# Editing a minibinder against gluconate 5-dehydrogenase

The binder covered a largely hydrophobic surface of gluconate 5-dehydrogenase from Pseudomonadota, made up of an exposed strand edge, the neighbouring helix and a loop near the N-terminus. All structures and outcomes here were computed, and none was tested experimentally.

Target sequence: MSALFDLTGKTALVTGSARGLGFAYAEGLAAAGARVILNDIRETLLAESVDALASKGYSAHGAAFDVTSEEAIEKAFAELDAQDIHVDILINNAGIQYRKPMVELELEKLAKSD

Starting binder, 67 residues: DKEKRKVKTLTLEIDGEEFVIDVYVYTEGGILVVDVTVSEKDPEKAANAVFIIVKIALENPDEIPEN

Structure prediction before any mutation:
């Protein structure tokens, strides 16, 4: 792809990305200059996928957490923040539940302010 | 002031073939979210579509709804 580092300085998290379409998304974003964070609950497969991207010279990291668990999602994001890894782009390939809890909280906040 | 998500059905031509991808694109808490609900089965074509969506969204932040 002729992106010429269009995403340089951006961090992208791709859910369900140790293989398949998610991995293809992550590789494409990395090739465009993004730091990519791969996600899968299968830790060995995730490590292999991170190594595959790193061997190509891409900036790749792994975050093993269950995208169907609100608590696991919150913990994973807190751990990233603790490492000064701030996600700019989220590719929600595996149906992450993170977005649902945030939307519900915002709706409750709006209702109470009424 | 409800944030509205945009559903984009993109038709892209790659190698003389068209494909369709359905996405929800929005920002939340400063994060650009691309929620892929229907995707092309060809990994290379699907990855190109997602990259193009991200590039367009970053280049046109005023057109991306906030949540």
């Amino acid at each position: 792809m002729s992106a010429l580092f269009d995403l340089t300085g951006k961090t992208a998290l791709v859910t369900g990305s140790a293989r398949g379409l998610g991995f293809a998304y992550a590789e494409g974003l990395a090739a465009a200059g993004a730091r990519v964070i791969l996600n899968d609950i299968r830790e060995t497969l995730l490590a292999e996928s991170v190594d595959a991207l790193a061997s190509k010279g891409y900036s790749a990291h792994g975050a093993a957490f269950d995208v169907t668990s609100e608590e696991a999602i919150e913990k994973a994001f807190a751990e990233l923040d603790a490492q000064d890894i701030h996600v700019d782009i989220l590719i929600n390939n595996a149906g992450i539940q993170y977005r649902k809890p945030m939307v519900e909280l915002e709706l409750e906040k709006l209702a109470k302010s009424d | 002031d409800k944030e509205k998500r945009k559903v984009k059905t993109l038709t892209l031509e790659i190698d003389g073939e068209e494909f369709v991808i359905d996405v929800y694109v929005y920002t939340e808490g400063g994060i650009l979210v691309v929620d892929v609900t229907v995707s092309e089965k060809d990994p290379e074509k699907a990855a190109n579509a997602v990259f193009i969506i991200v590039k367009i969204a970053l280049e046109n932040p005023d057109e991306i709804p906030e949540n």

In the starting model, the binder's third strand paired with target residues Asp88 to Asn92, while its helix lay across the target's Leu7, Ala24, Tyr25 and Ala32. A script chose the edits, applying each set to the current lead.

## Trial 1: V7L/E13L/V36I

The binder's Val36 made a backbone hydrogen bond to target Asn92, while Val7 and Glu13 had no lasting contacts. The variant was predicted to bind on par with the starting design, which remained the lead. Ile36 kept the bond and reached target Tyr25, without evident net benefit.

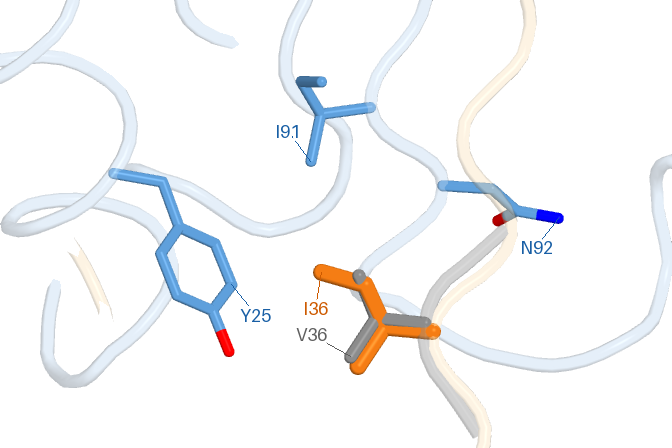
V36I beside target Tyr25, Ile91 and Asn92, with the old side chain gray, the new one orange and target residues blue. The close-ups each come from a single predicted structure, whose polar contacts are dashed; only those that persist from model to model count as bonds in the text.

## Trial 2: R5Q/V36H/A47W

Besides Val36, this trial replaced the binder's Arg5, near the like-charged target Arg99, and Ala47, which rested on target Ala24 and Tyr25. Per the model, affinity probably fell sharply. No reliable pose emerged. Tryptophan may have been too large for the space between the helices, though His36 could also have disturbed the strand.

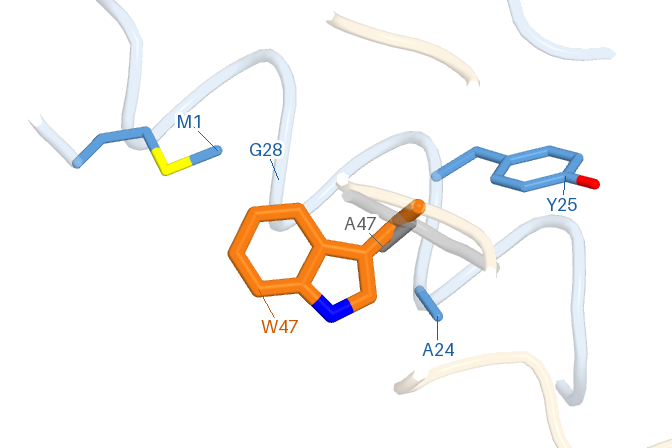
A47W with target Met1, Ala24, Tyr25 and Gly28.

## Trial 3: D1S/K2P/I56E

None of these binder residues touched the target consistently. Together, the edits improved predicted binding, and the variant became the current lead. The new side chains made no steady contacts either, but the pose shifted and binder Leu58 met target Lys10. The benefit was presumably indirect.

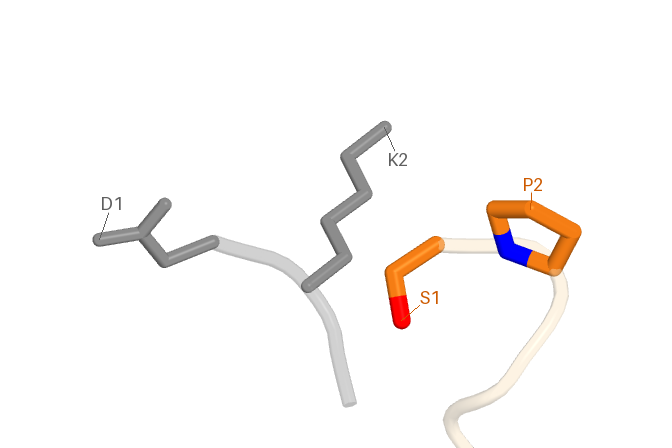
D1S/K2P, with the old binder superposed on the new pose and no target residue near enough to draw.

## Trial 4: L12I/F51Y/D62E

The binder's Phe51 sat against target Asp6, Leu7 and Ala32, while Leu12 and Asp62 lay outside the interface. On this prediction, the edits would weaken binding, so they were dropped. Tyr51 hydrogen-bonded to Asp6, but the binder moved, losing the packing of its Tyr26 on target Arg99 and the bond from its Ser39 to target Tyr25. Those losses may have outweighed the gain.

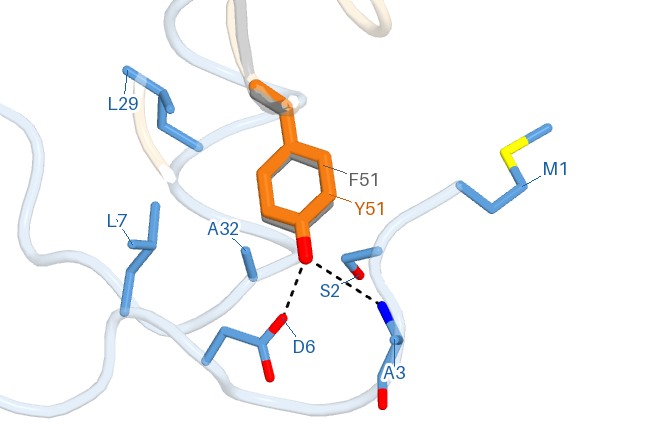
F51Y with target residues including Asp6, Leu7 and Ala32.

## Trial 5: R5M/S39T/V54I

The binder's Ser39 hydrogen-bonded to target Tyr25, Val54 contacted target Leu7 and Ile89, and Arg5 now had no steady partner. Modelling indicated that the edits hurt binding badly. Thr39 lost the bond, Ile54 moved onto target Phe5 and Ile91, and binder Val50 left Ile91. An extra methyl in a snug site may have displaced the helix.

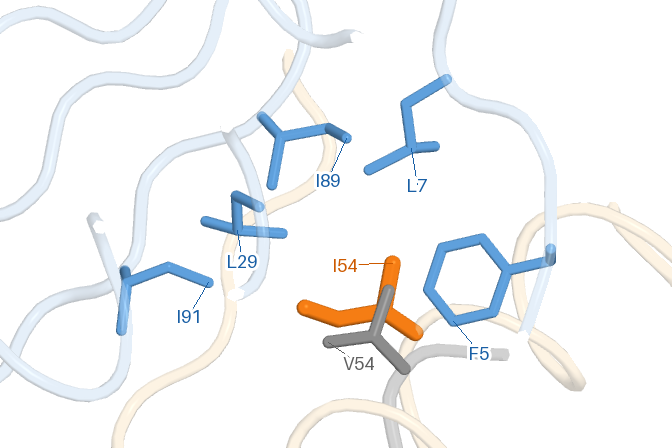
V54I among target Phe5, Leu7, Leu29, Ile89 and Ile91.

## Trial 6: T37L/S39E/F51Y

The binder's Thr37 was free of the target, Ser39 bonded to target Tyr25, and Phe51 lay on the Leu7 and Ala32 patch. Binding was expected to match the current lead, which was kept. Glu39 traded the hydrogen bond for contact with target Leu21 and Ala94, Leu37 grazed Ala94, and Tyr51 again bonded to Asp6. Tyrosine could apparently be accommodated at 51.

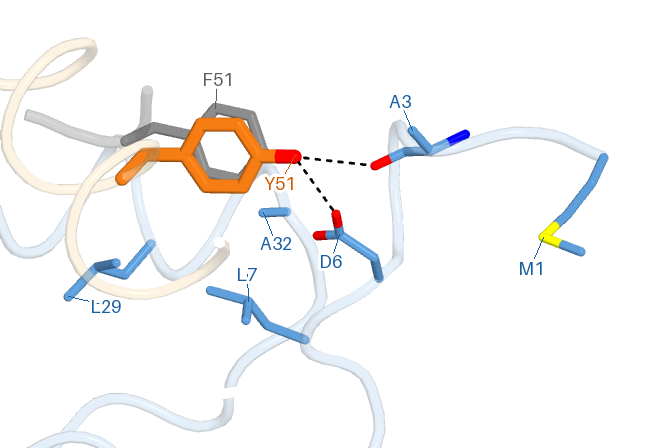
F51Y near target Asp6, Leu7, Leu29 and Ala32.

## Trial 7: E28S/V50T/L58Q

The binder's Glu28 touched target Val103, Val50 sat on Tyr25 and Ile91, and Leu58 leaned on Lys10. The model suggested a steep drop in affinity and could not place the binder confidently. Threonine matches valine in shape, but burying its hydroxyl against hydrophobic partners would be costly, and Gln58 made the same helix face more polar still.

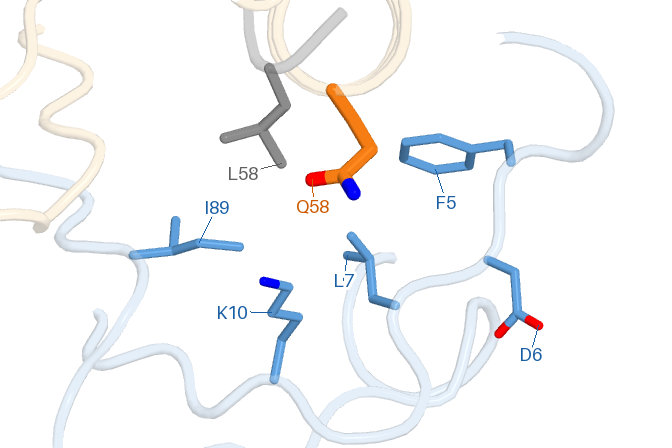
L58Q with target Phe5, Asp6, Leu7, Lys10 and Ile89.

## Trial 8: I21R/L32D/K55S

The binder's Ile21 brushed target Tyr25, Leu32 made backbone bonds to Asp88 and Leu90, and Lys55 formed a salt bridge with Asp6. These edits severely impaired predicted binding, leaving no dependable pose. Aspartate is a poor strand former and would have put a negative charge near target Asp88, while serine could not keep the salt bridge. Either may have contributed.

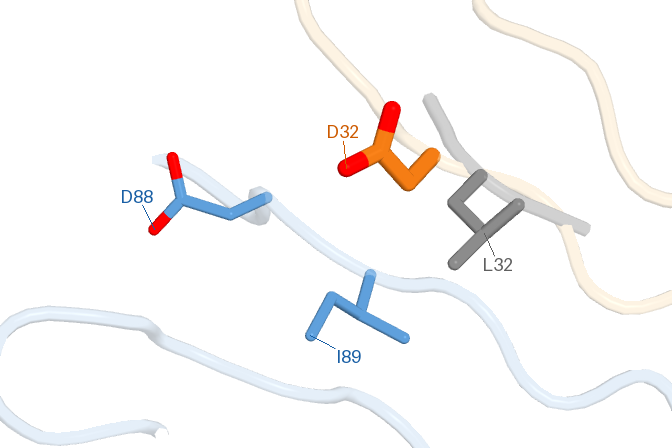
L32D beside target Asp88 and Ile89.

## Trial 9: D35E/N48K/V50L

The binder's Asp35 engaged target Asn92 and Arg99, Asn48 bonded to the Met1 backbone, and Val50 contacted Tyr25 and Ile91. Predicted binding was about the same, so the lead stood. Leu50 kept both hydrophobic partners, Glu35 retained only packing on Asn92, and Lys48 had no steady contact. The lost polar bonds seemed dispensable.

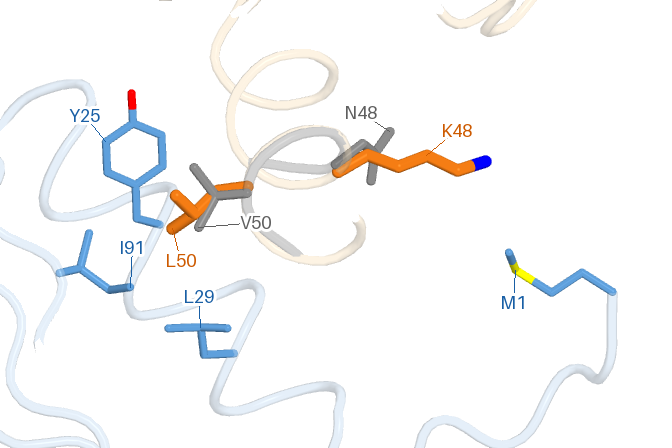
V50L/N48K with target Met1, Tyr25, Leu29 and Ile91.

## Trial 10: Y26E/G30M/V50L

The binder's Tyr26 packed against and hydrogen-bonded to target Arg99, Gly30 skimmed Asp88, and Val50 lay on Tyr25 and Ile91. In the calculation, these changes hurt binding greatly. Glu26 did not pair with Arg99, and the pose shifted, taking binder Ile31 off target Ile89. Since Leu50 kept its partners and had been tolerated before, losing the aromatic ring or the flexible loop glycine was the likelier cause.

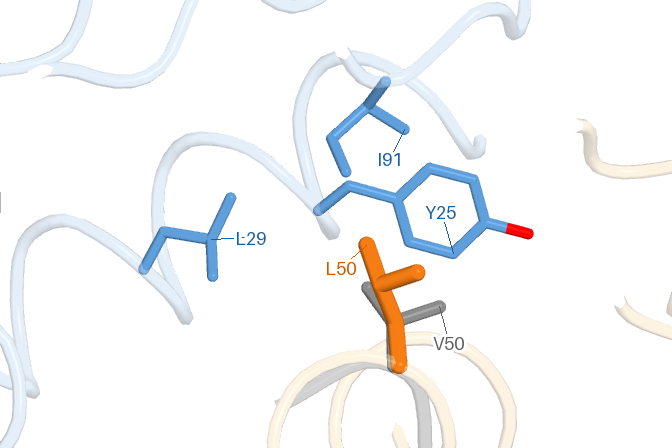
V50L against target Tyr25, Leu29 and Ile91.

## Trial 11: I21Y/E28Y/D35L

The binder's Ile21 lightly touched target Tyr25, Glu28 met Val103, and Asp35 bonded to Asn92 and Arg99. The variant was predicted to bind more weakly than the current lead. Tyr28 reached target Leu107 and Glu108, and Leu35 added Ile96 and Pro101, but binder Val36 lost its backbone bond to Asn92. Peripheral packing apparently did not compensate for frayed strand pairing.

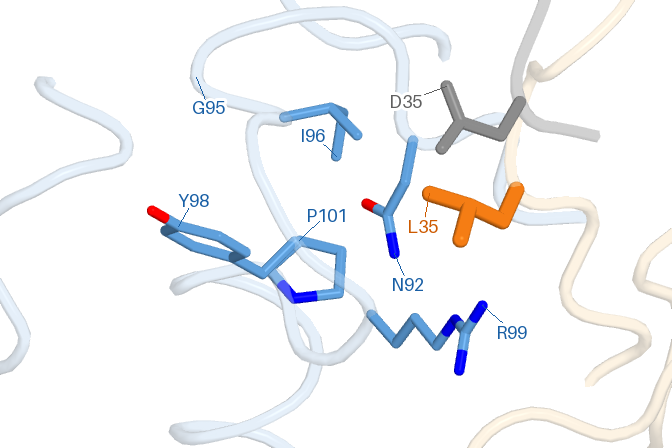
D35L with target residues including Asn92, Ile96, Arg99 and Pro101.

## Trial 12: G29L/V34Y/D42L

The binder's Val34 paired with target Leu90 and Asn92 and packed on Ile91, while Gly29 and Asp42 grazed Glu106 and Leu21, respectively. Modelled affinity fell a long way. Leu42 packed on Leu21, but Tyr34 moved to Ile89 and lost the Asn92 bond, and binder Leu32 lost its bond to Asp88. The large ring may have pried the strands apart.

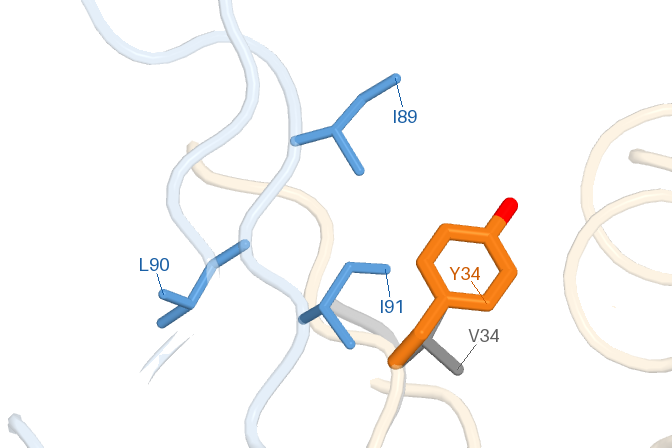
V34Y alongside target Ile89, Leu90 and Ile91.

## Trial 13: E13L/V36I/N48A

The binder's Glu13 had no target partner, Val36 now touched target Tyr25 as well as pairing with Asn92, and Asn48 bonded to Met1. These edits improved predicted binding, and the variant became the current lead. Ile36 kept both contacts, Ala48 gave up its bond, and the pose shifted to bring binder Lys55 and Glu59 onto target Phe5. E13L and V36I had brought no gain alongside V7L in trial 1, so helix-favoring Ala48 or the altered background may have mattered.

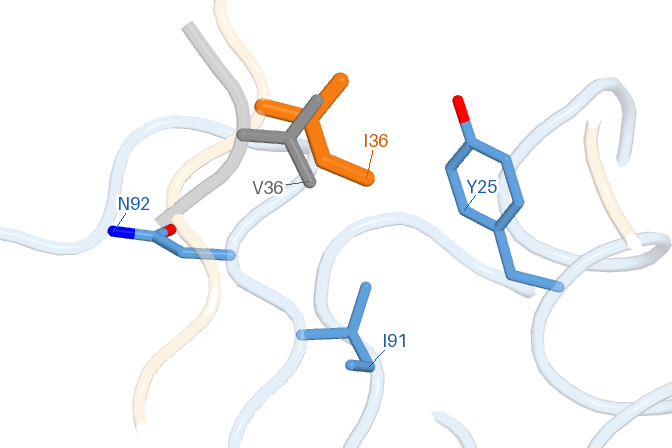
V36I with target Tyr25, Ile91 and Asn92.

## Trial 14: E3I/L12I/F51Y

The binder's Phe51 rested on target Leu7 and Ala32, while Glu3 and Leu12 lacked steady contacts. The prediction was for weaker binding. Ile3 found target Pro101 and Tyr51 bonded to Asp6, but binder Lys55 and Glu59 left Phe5, with Glu59 nearing the like-charged Asp6. Both weaker F51Y variants also carried L12I, so an effect on the binder's own fold was possible.

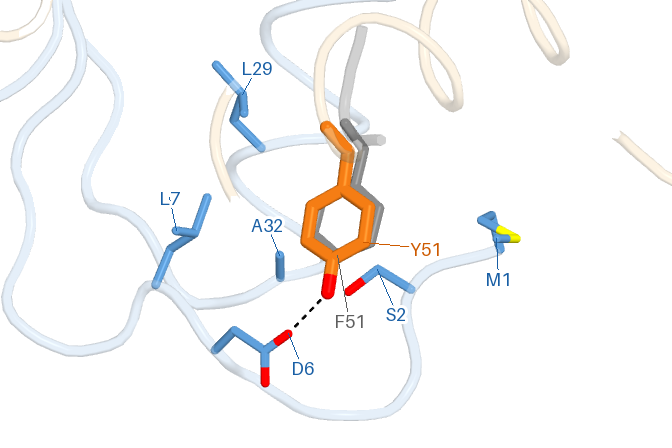
F51Y with target Asp6, Leu7, Ala32 and their neighbours.

## Trial 15: G29S/A47I/L58K

The binder's Ala47 sat on target Ala24, Leu58 brushed Leu7, Lys10 and Ile89, and Gly29 had no steady contact. The model indicated that the edits hurt binding substantially. Ile47 added target Tyr25, but binder Val50 lost it, and Lys58 held no partner. Bulk at 47 may have wedged the helices apart, and target Lys10 may have repelled the new lysine.

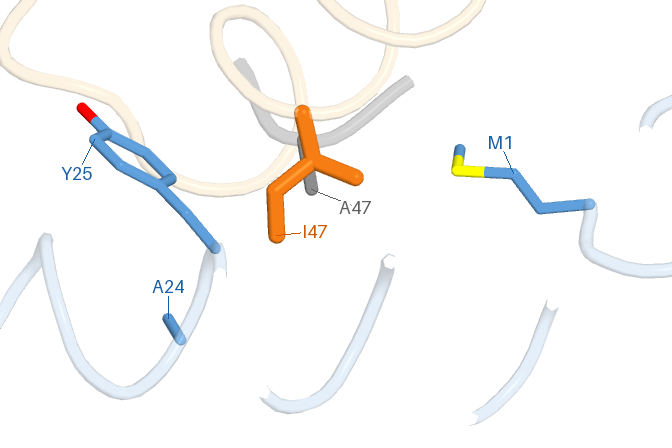
A47I near target Met1, Ala24 and Tyr25, with the old binder superposed on the new pose.

## Trial 16: V33E/D35Y/F51V

The binder's Val33 contacted target Leu90, Asp35 bonded to Asn92, and Phe51 covered Leu7 and Ala32. Much weaker binding was predicted. Glu33 and Tyr35 kept those partners, but Val51 moved to target Gly28 and Leu29, binder Ile31 left target Val87 and Ile89, and binder Ile36 lost its backbone bond. Removing the ring and placing a charge against leucine plausibly unseated the binder.

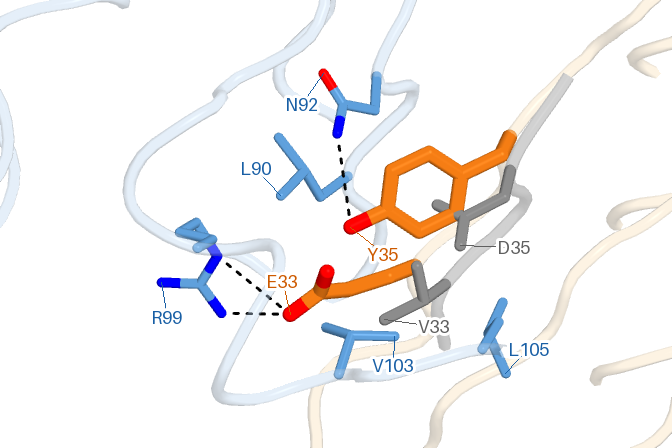
D35Y/V33E with target Leu90, Asn92, Arg99, Val103 and Leu105, the old binder overlaid on the new pose.

## Trial 17: E28Y/V34T/A47V

The binder's Glu28 no longer touched the target, Val34 lay on target Ile91 within the strand pairing, and Ala47 met Ala24. Per the model, affinity probably dropped steeply. With no trustworthy pose, contacts could not explain this, but a buried hydroxyl at 34 and crowding at 47 were both plausible.

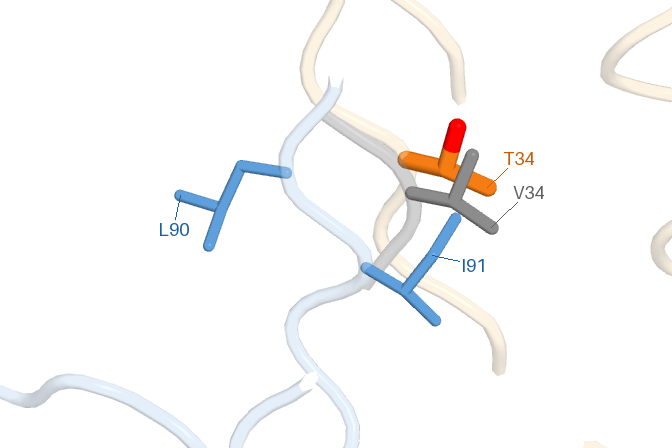
V34T beside target Leu90 and Ile91.

## Trial 18: E28R/L32I/L58F

The binder's Leu32 paired with target Asp88 and Leu90, Leu58 skimmed Leu7, Lys10 and Ile89, and Glu28 was unengaged. The edits left predicted binding essentially unchanged, and the lead was retained. Strand-favoring Ile32 preserved the pairing. Phe58 packed on all of leucine's partners plus target Phe5, but binder Glu59 lost Phe5, perhaps offsetting the gain.

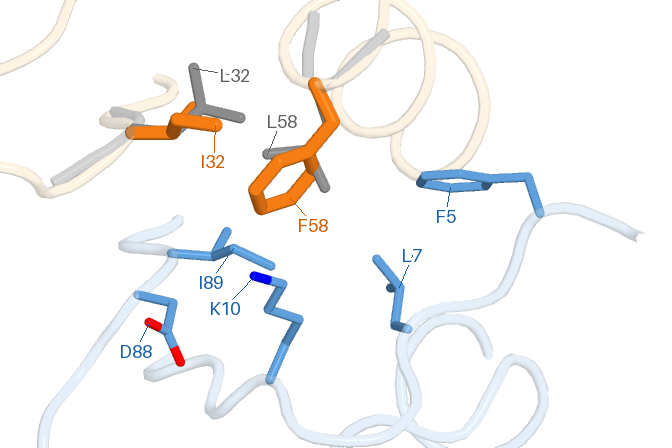
L58F/L32I with target Phe5, Leu7, Lys10, Asp88 and Ile89.

## The final design

The best design came from trial 13 and carried D1S/K2P/E13L/V36I/N48A/I56E. It was predicted to bind far better than the start, with a confidently modelled interface.

Final sequence: SPEKRKVKTLTLLIDGEEFVIDVYVYTEGGILVVDITVSEKDPEKAAAAVFIIVKEALENPDEIPEN

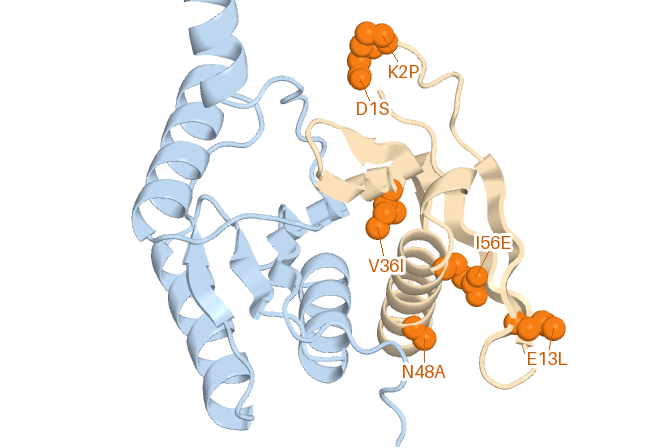
The final complex, with the target pale blue, the binder pale orange and side chains that differ from the start as orange spheres.

## What this target wants from a binder

The predictions favored intact backbone pairing from binder positions 32, 34 and 36 to target Asp88, Leu90 and Asn92. That strand suited aliphatic side chains: isoleucine at 31, leucine or isoleucine at 32, valine at 33 and 34, and valine or isoleucine at 36. Position 35 accepted either acidic residue.

On the binder's helix, they favored alanine at 47 against target Ala24, valine or leucine at 50 against Tyr25 and Ile91, an aromatic ring at 51 over Leu7 and Ala32, valine at 54, and a hydrophobic residue at 58. In the best model, binder Lys55 and Glu59 also covered target Phe5.

The models argued against enlarging 34, 47 or 54, putting polar groups at 32 to 34, 50 or 58, and gaining peripheral contacts at the expense of strand pairing. Because the edits always came in groups, each of these preferences remains an inference.